Fitting a minibinder to a bacterial Ig domain

A surface that mixes aromatic rings, exposed backbone and lysines poses several chemical problems at once. Rings offer packing, backbone groups need well-placed hydrogen-bond partners, and lysines carry positive charges that are costly to bury alone. The site considered here, on a bacterial Ig domain-containing protein from Heyndrickxia, has all these features, and its partner is a minibinder of 76 residues. All structures and binding effects described here come from computation, not from experiment.

Target sequence: MIQQSPANRSGLRTVTNFSKKVTGTAEPYAKITVKAGKTTIGTGKAGKNGEFAAKIQPQSIGRKLYVYATDAARHTGKAAATTVKPPAPSAQGVKAGATKVTGTALSGSKVYVKTGKTAIGHAVAEKNGRFTVKIKKQKAGAKLSLYAVKNGIWSDAKTITVQK

Starting binder sequence: DLEDYEIKRYRIRVRAAGVEFSVEVEGPDSPRSRDLAQFYQSNGQLALADLSPRAARREWREIEREVRLTFRNLLQ

Folding the sequences together gives this model.
């Protein structure tokens, strides 16, 4: 069985359109099968600690992947599902009083900066992946979350704490 | 996990340039759907601020398209 973790909720680590493997945890020594639709796109085996890595060819953003764990003696557990995401943005540090956030993200993706649940700025990443998001000034200690969005699929957050 | 949530309608409204823009979508009755709806409302208010009516309509079309894709993806 694929184990669910608090950080992942699905027992799987995030898969992006650049990922060359699916990683996560399962029952020790379980055989791992990764499917897109009906096609097996990768396999692996959980180690004694339950960690596995199944090599795959990169998949398109929005593709739904199903990951099965089969124990050595018998049963294939319920599949864990995950959707291929854009990579989380990279960003430069932000100091108090700054009016922009800069960094890199998937070319053509929309980069959002938010505090809590509220948007404070956005921009589209350029062909070279660079972005600049104009923001209102933030106080030291403020936590900013950055996301890249492509085709309505949201990346994991990149979290920045505003420096003094 | 989609199977655990009922389907709910979400309406995102933004008033800008003397006009009210809105989109209505379906999504799971989940904290994530509620957070995204709130986010898109705040983002729309920010994105459309100080735009002419024509520019606001153009920008809203792009926001609306993304909102529809995002909520469709939540239902998959």
């Amino acid at each position: 069985m694929i184990q669910q973790s608090p950080a992942n909720r699905s027992g799987l680590r995030t898969v992006t359109n650049f990922s060359k493997k699916v990683t996560g945890t399962a029952e020790p020594y379980a055989k791992i099968t990764v499917k897109a639709g009906k096609t097996t796109i990768g396999t692996g085996k959980a180690g004694k600690n339950g960690e596995f890595a199944a090599k795959i060819q990169p998949q398109s953003i929005g593709r739904k992947l199903y990951v099965y764990a089969t124990d050595a003696a018998r049963h294939t557990g319920k599949a864990a599902a995950t959707t291929v995401k854009p990579p989380a943005p990279s960003a430069q540090g932000v100091k108090a009083g700054a009016t922009k956030v800069t960094g890199t993200a998937l070319s053509g993706s929309k980069v959002y900066v938010k505090t809590g649940k509220t948007a404070i700025g956005h921009a589209v990443a350029e062909k070279n992946g660079r972005f600049t998001v104009k923001i209102k000034k933030q106080k030291a200690g403020a936590k900013l979350s950055l996301y890249a969005v492509k085709n309505g699929i949201w990346s994991d957050a990149k979290t920045i704490t505003v420096q003094k | 996990d989609l199977e655990d949530y009922e389907i709910k309608r979400y309406r995102i409204r933004v008033r800008a340039a003397g006009v009210e823009f809105s989109v209505e979508v379906e999504g799971p009755d989940s904290p994530r759907s509620r957070d995204l709806a709130q986010f898109y409302q705040s983002n729309g208010q920010l994105a459309l601020a100080d735009l002419s009516p024509r520019a606001a309509r153009r920008e809203w079309r792009e926001i609306e398209r993304e909102v529809r894709l995002t909520f469709r993806n939540l239902l998959q």

The binder meets the target with two helices. On helix 1, D35 and Q38 lie against the target's loop residue K117, while L36 and Y40 meet its W154. Binder F39 sits among the target's Y112, K114, A119 and W154, and binder S42, N43 and L46 follow the target strand from T118 to I120. On helix 2, E66 reaches the target's K110, Y112 and V149, while L69, T70 and N73 line its loop from N151 to I153.

Each variant makes one change to the running best, which at first is the starting design, and is compared with it. Changed residues always belong to the binder.

With L36->R, in helix 1, predicted affinity falls sharply. The leucine rests against the target's W154, whereas the arginine variant cannot be placed reliably on the target. One possible reason is that a long, positively charged side chain is unwelcome so near the target's K114. The starting design remains the running best.

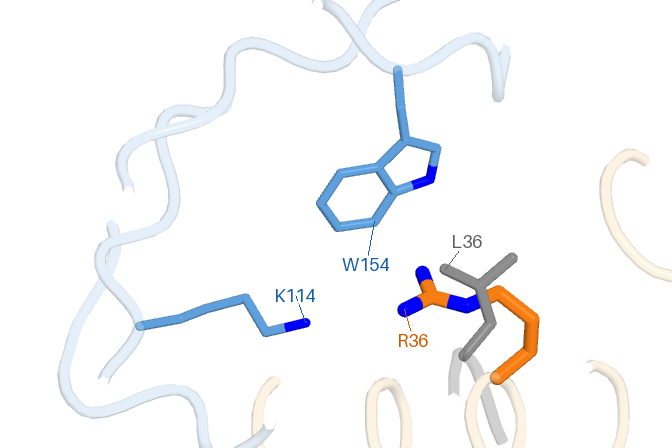
L36->R near target K114 and W154, with the old side chain in gray, the new one in orange and target residues in blue. Only one of the repeated predictions is pictured each time, with dashes for its possible hydrogen bonds; the discussion ignores those that don't recur across predictions.

With L36->H at the same position, predicted affinity rises sharply. Histidine lies against the target's W154 just as leucine does, and elsewhere the backbone of binder Q76 loses a hydrogen bond to target K64. The contacts alone do not explain the gain, but a flat, mostly uncharged ring may suit the tryptophan better than either a branched aliphatic group or a charged arginine. H36 is carried forward.

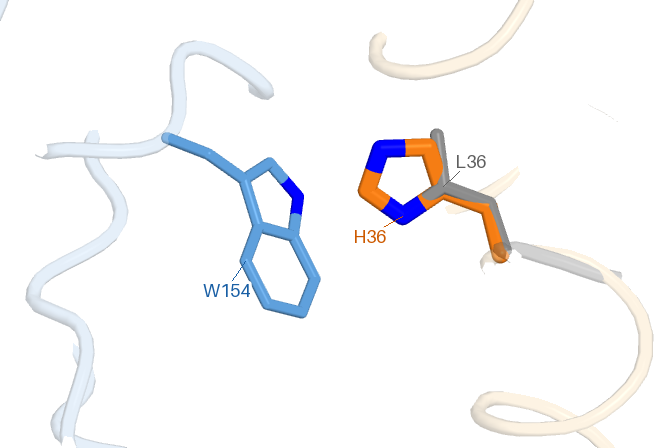
L36->H beside target W154.

The change F39->L, a turn further along helix 1, brings a large fall in predicted affinity. Phenylalanine spans the target's Y112, K114, A119 and W154, and with leucine no dependable model of the complex emerges. Leucine is also hydrophobic, so this spot probably needs the breadth and flatness of a ring as well. F39 stays.

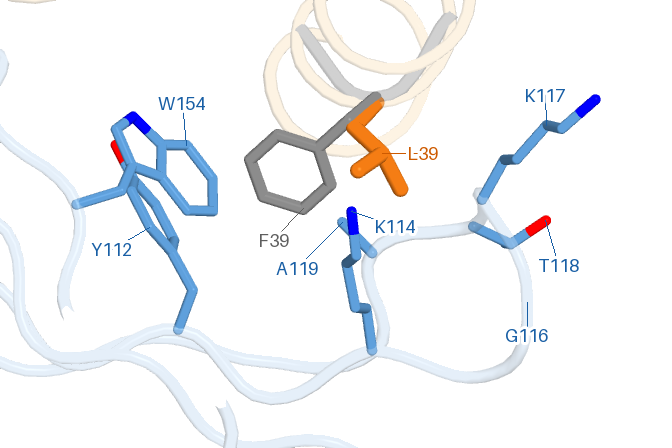
F39->L, overlaid on the earlier design's pose, among target Y112, K114, A119 and W154.

In helix 2, N73->T makes predicted affinity fall steeply. Asparagine hydrogen-bonds to the backbone of the target's N151 and G152 and leans on I153. How the threonine variant would sit is uncertain. Although threonine is polar, it is shorter and branches close to the helix, so it may be unable to reach the loop as the amide does. The running best keeps N73.

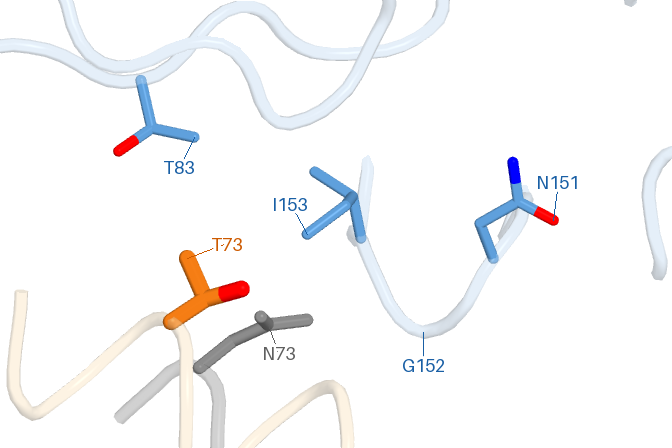
N73->T with target N151, G152 and I153.

For T70->D, also in helix 2, predicted affinity drops far below that of the running best. The threonine, which bonds to the backbone of target G152 in the starting design, hydrogen-bonds to target W154 in the running best. The aspartate variant has no convincing bound arrangement. A likely difficulty is the cost of stripping water from a carboxylate beside a tryptophan and uncharged backbone. The change is set aside.

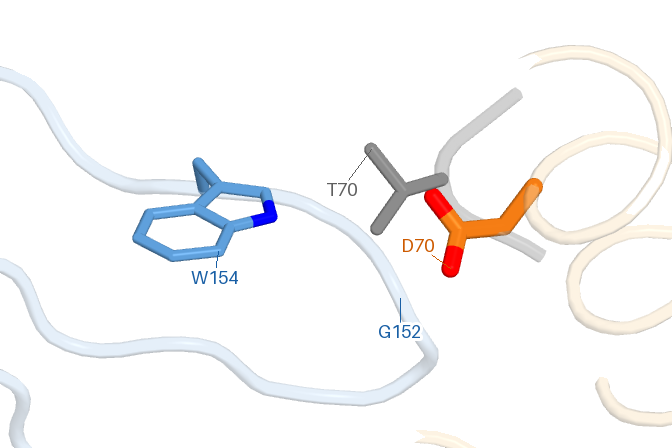
T70->D near target G152 and W154.

Back in helix 1, Q38->E gives a rise in predicted affinity. Both glutamine and glutamate lie along the target's K117, so the change keeps the shape while adding a negative charge near a positive one. That attraction plausibly accounts for the gain, which comes even though binder E66 loses its salt bridge to target K110. E38 joins H36 in the running best.

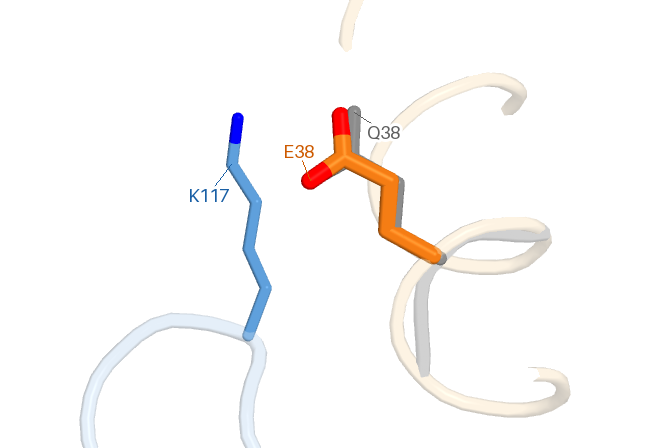
Q38->E beside target K117.

When E59->D shortens an acidic side chain in helix 2, predicted affinity falls a long way. The glutamate only grazes the target's H122, yet the aspartate variant has no well-defined position on the target. So faint a contact does not explain the size of the loss. E59 is retained.

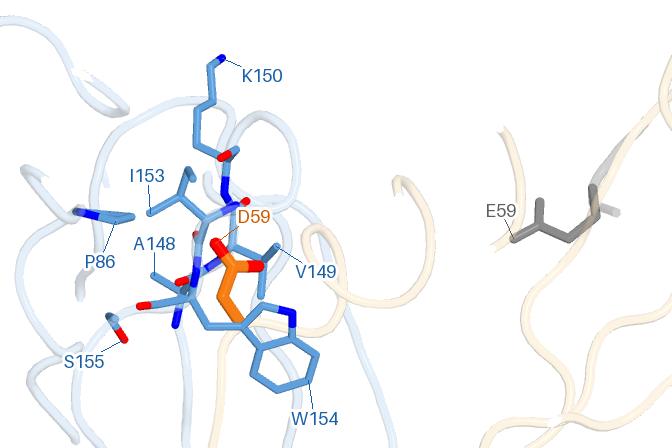
E59->D, overlaid on the earlier design's pose, with target residues including V149, K150, I153 and W154.

The variant L69->Y shows a steep fall in predicted affinity. Leucine, on helix 2, sits against the target's N151, and with tyrosine the modelled complex becomes unreliable. The larger, more rigid ring may not fit against this loop, though there is no trustworthy structure in which to check. Leucine remains in place.

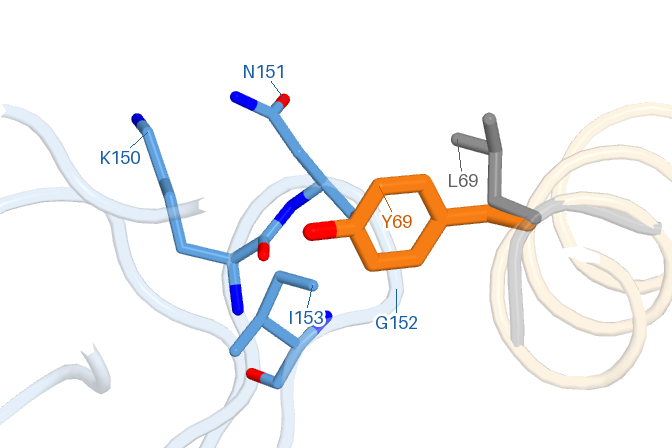
L69->Y, overlaid on the earlier design's pose, by target K150, N151, G152 and I153.

With N43->L, in helix 1, predicted affinity rises. Leucine keeps the asparagine's contacts with the target's Y112 and A119 and also reaches H122, against which binder L46 now settles too. The two side chains are similar in size, so the likely benefit is that a nonpolar group covers this patch of rings and a methyl group without burying an amide. The running best now carries H36, E38 and L43.

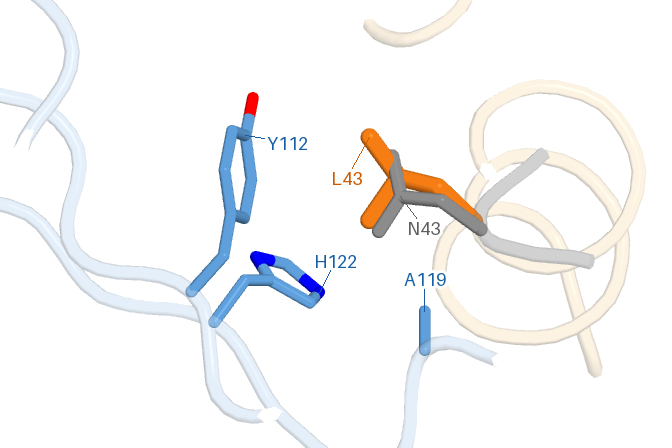
N43->L among target Y112, A119 and H122.

After E62->D, in helix 2, predicted affinity is essentially unchanged. The glutamate has no lasting contact with the target, whereas aspartate forms a salt bridge with its K110. An exposed ion pair often gains little, because both partners are already well served by water, and that may be the case here. The change is not carried forward.

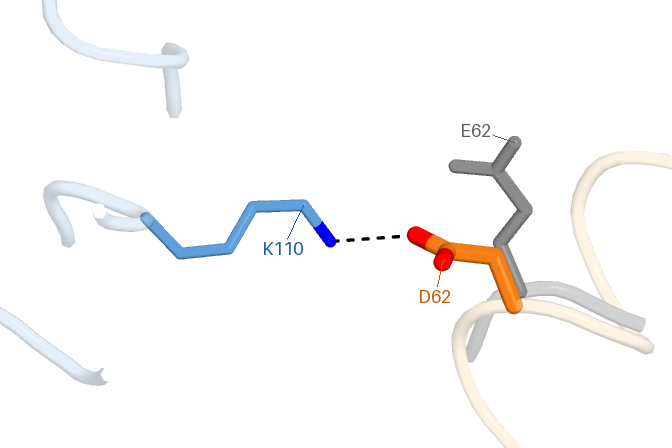
E62->D beside target K110.

Under T70->V, predicted affinity holds about level. Valine has threonine's branched shape without the hydroxyl, and it trades the hydrogen bond to target W154 for packing against G152. Elsewhere, binder E38 loses the salt bridge to target K117 that it makes in the running best, and binder E66 parts from target V149. Taken with the aspartate result, this suggests that a small, uncharged side chain matters more here than the hydrogen bond. The running best keeps T70.

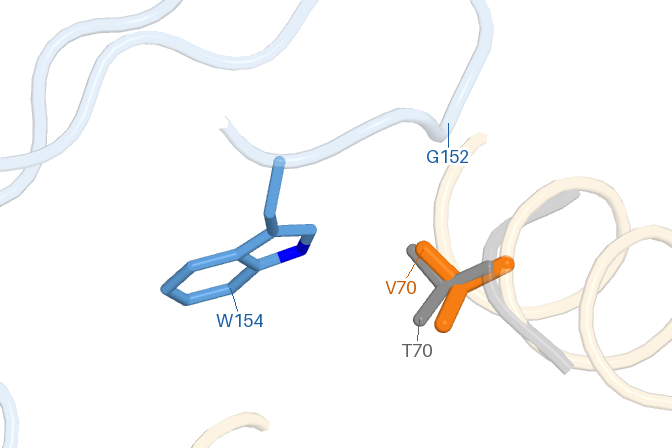
T70->V near target G152 and W154.

The change S42->A removes a hydroxyl from helix 1, and predicted affinity falls sharply. Alanine still touches the target's T118 but cannot make serine's hydrogen bond to the backbone of A119. The salt bridge from binder E38 to target K117 and the contact of binder L46 with A119 also disappear. The hydroxyl appears to hold the helix against the strand in a way that helps its neighbours, and S42 stays.

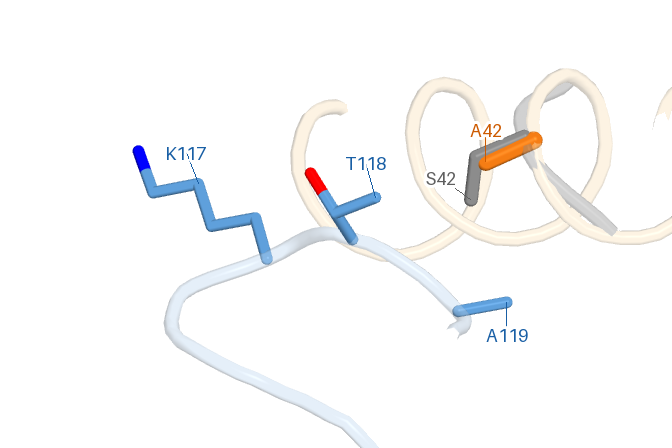
S42->A alongside target K117, T118 and A119.

With F39->S, predicted affinity falls. Serine hydrogen-bonds to the target's K114 and still touches W154, but gives up Y112 and A119. Binder D35 loses its hold on target K117, and binder T70 shifts from target W154 to G152. The new polar contacts apparently cannot replace the ring, although they do not clearly explain why serine costs less than leucine does. Phenylalanine is kept.

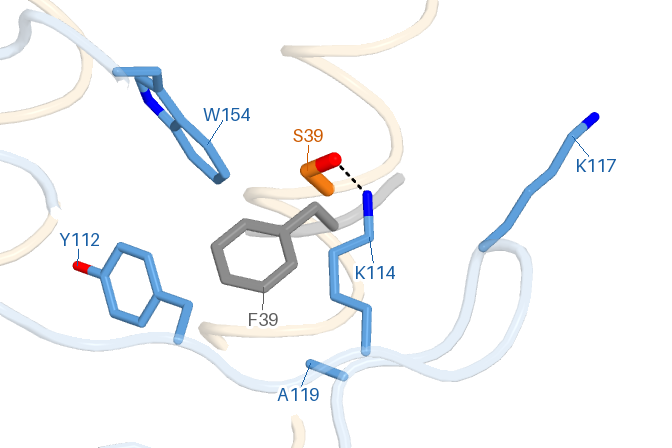
F39->S among target Y112, K114, K117, A119 and W154.

For D35->L, in helix 1, the fall in predicted affinity is large. Aspartate both rests against the target's K117 and forms a salt bridge with it, while the leucine variant finds no reliable placement. Leucine could in principle touch the lysine's carbon chain, but it offers nothing to the charged tip, which suggests that the charge is what counts. D35 remains.

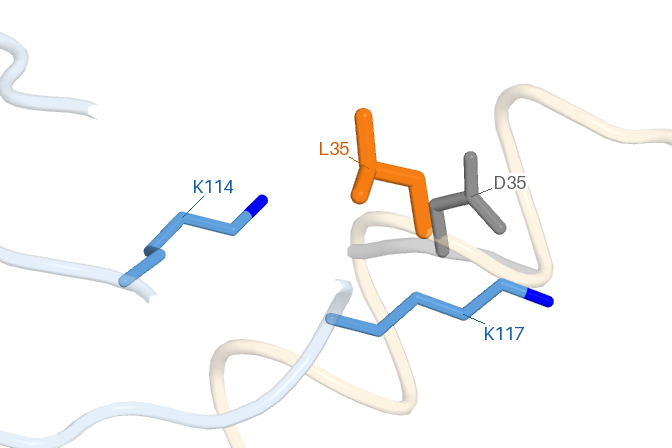
D35->L, overlaid on the earlier design's pose, near target K114 and K117.

Further along helix 1, L46->N sends predicted affinity down steeply. In the running best, leucine covers the target strand from A119 through I120 and G121 to H122. Asparagine exchanges all this for a hydrogen bond to the A119 backbone, while binder A47 loses contact with target H122 and binder E66 with target V149. Broad nonpolar coverage seems to be worth much more than the new bond, and the change is dropped.

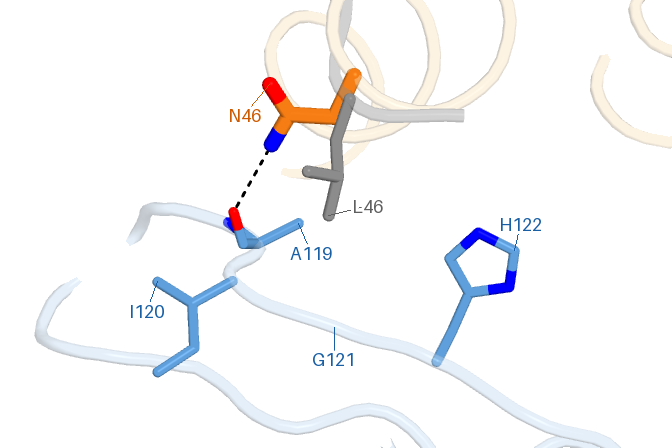
L46->N along target A119, I120, G121 and H122.

The variant S42->N has far lower predicted affinity than the running best. Where serine fits against the target's T118 and bonds to the A119 backbone, asparagine only brushes those residues. Binder E38 loses its salt bridge to target K117, and binder L46 lifts from target A119 and H122. Since alanine also fares poorly, the position seems to need both small size and a hydrogen-bonding group. Serine, which has both, is retained.

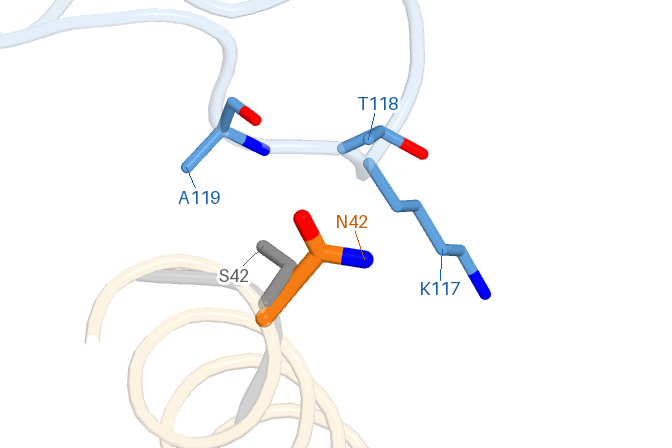
S42->N alongside target K117, T118 and A119.

On making L43->E, predicted affinity falls heavily. Leucine lies across the target's Y112, A119 and H122, and the glutamate variant yields no credible complex. At this position the nonpolar side chain ranks above the neutral amide, and the charged one does very poorly, as would be expected for a spot shielded from water. L43 stays.

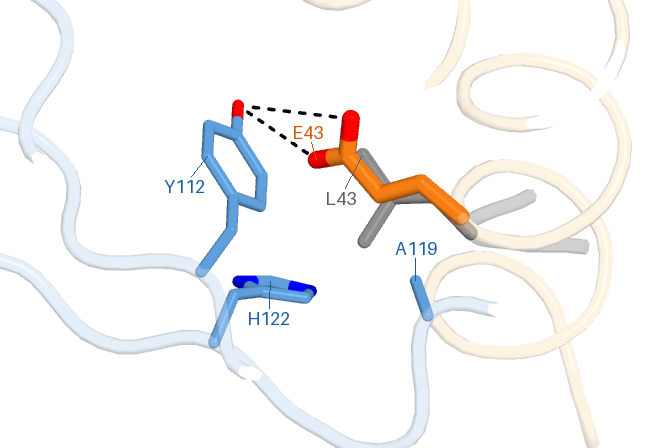
L43->E among target Y112, A119 and H122.

The change L46->S lowers predicted affinity. Serine scarcely reaches the target's A119 and leaves the stretch from I120 to H122 without the leucine's cover. Binder Y40 also loses its hydrogen bond to target W154, and binder A47 its contact with target H122. The loss is milder than with asparagine, but both results point to a need for nonpolar bulk, and L46 is kept.

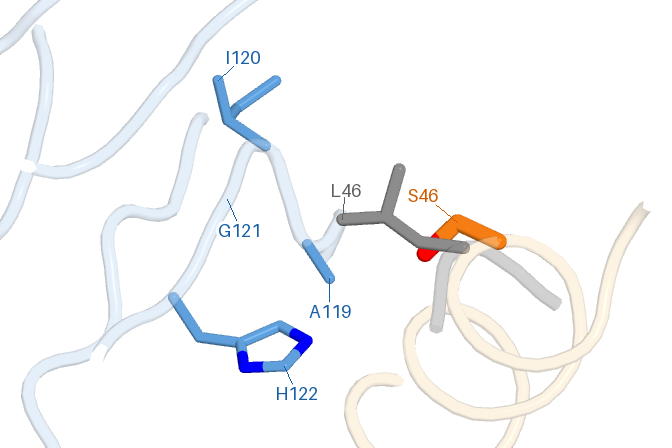
L46->S along target A119, I120, G121 and H122.

With E59->L, predicted affinity falls sharply. The glutamate makes only glancing contact with the target's H122, and the leucine variant cannot be positioned with any certainty. Neither keeping the charge on a shorter side chain nor replacing it with a nonpolar group is tolerated, for reasons the contacts do not reveal. The running best is unchanged.

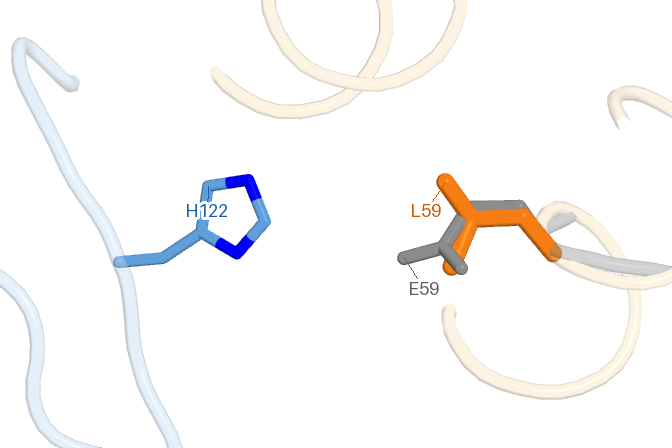
E59->L, overlaid on the earlier design's pose, with target H122.

The best design overall combines L36->H, Q38->E and N43->L, all in helix 1. Its predicted affinity is far above that of the starting design, and its interface is modelled with confidence.

Final binder sequence: DLEDYEIKRYRIRVRAAGVEFSVEVEGPDSPRSRDHAEFYQSLGQLALADLSPRAARREWREIEREVRLTFRNLLQ

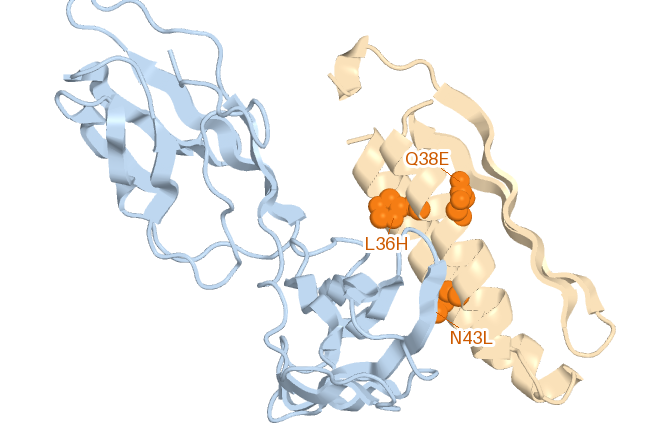
The whole final complex, with the target in pale blue, the binder in pale orange and the side chains that differ from the start as orange spheres.

The predictions favor a binder whose helix 1 matches the target's chemistry patch by patch. Acidic side chains at binder positions 35 and 38 pair with the target's K117. Rings at 36, 39 and 40 gather around its W154, with histidine preferred at 36 and phenylalanine at 39 also reaching target Y112. A serine at 42 supplies a compact hydrogen bond to the backbone of target A119, and leucines at 43 and 46 cover the strand from there to H122.

On helix 2, the predictions favor keeping L69 and N73 against the target's loop, with a small, uncharged threonine or valine at 70. They also favor keeping E59, despite its slight contact. Binder E66 meets the target's Y112 and V149, though like Y40 it is never varied, and a salt bridge from position 62 to target K110 brings no evident gain. The changes to avoid, by these predictions, are a positive charge at 36, a negative one at 43 or 70, loss of the acid at 35 or the ring at 39, a polar side chain at 46, extra bulk at 42 or 69, and removal of the hydroxyl at 42 or the amide at 73.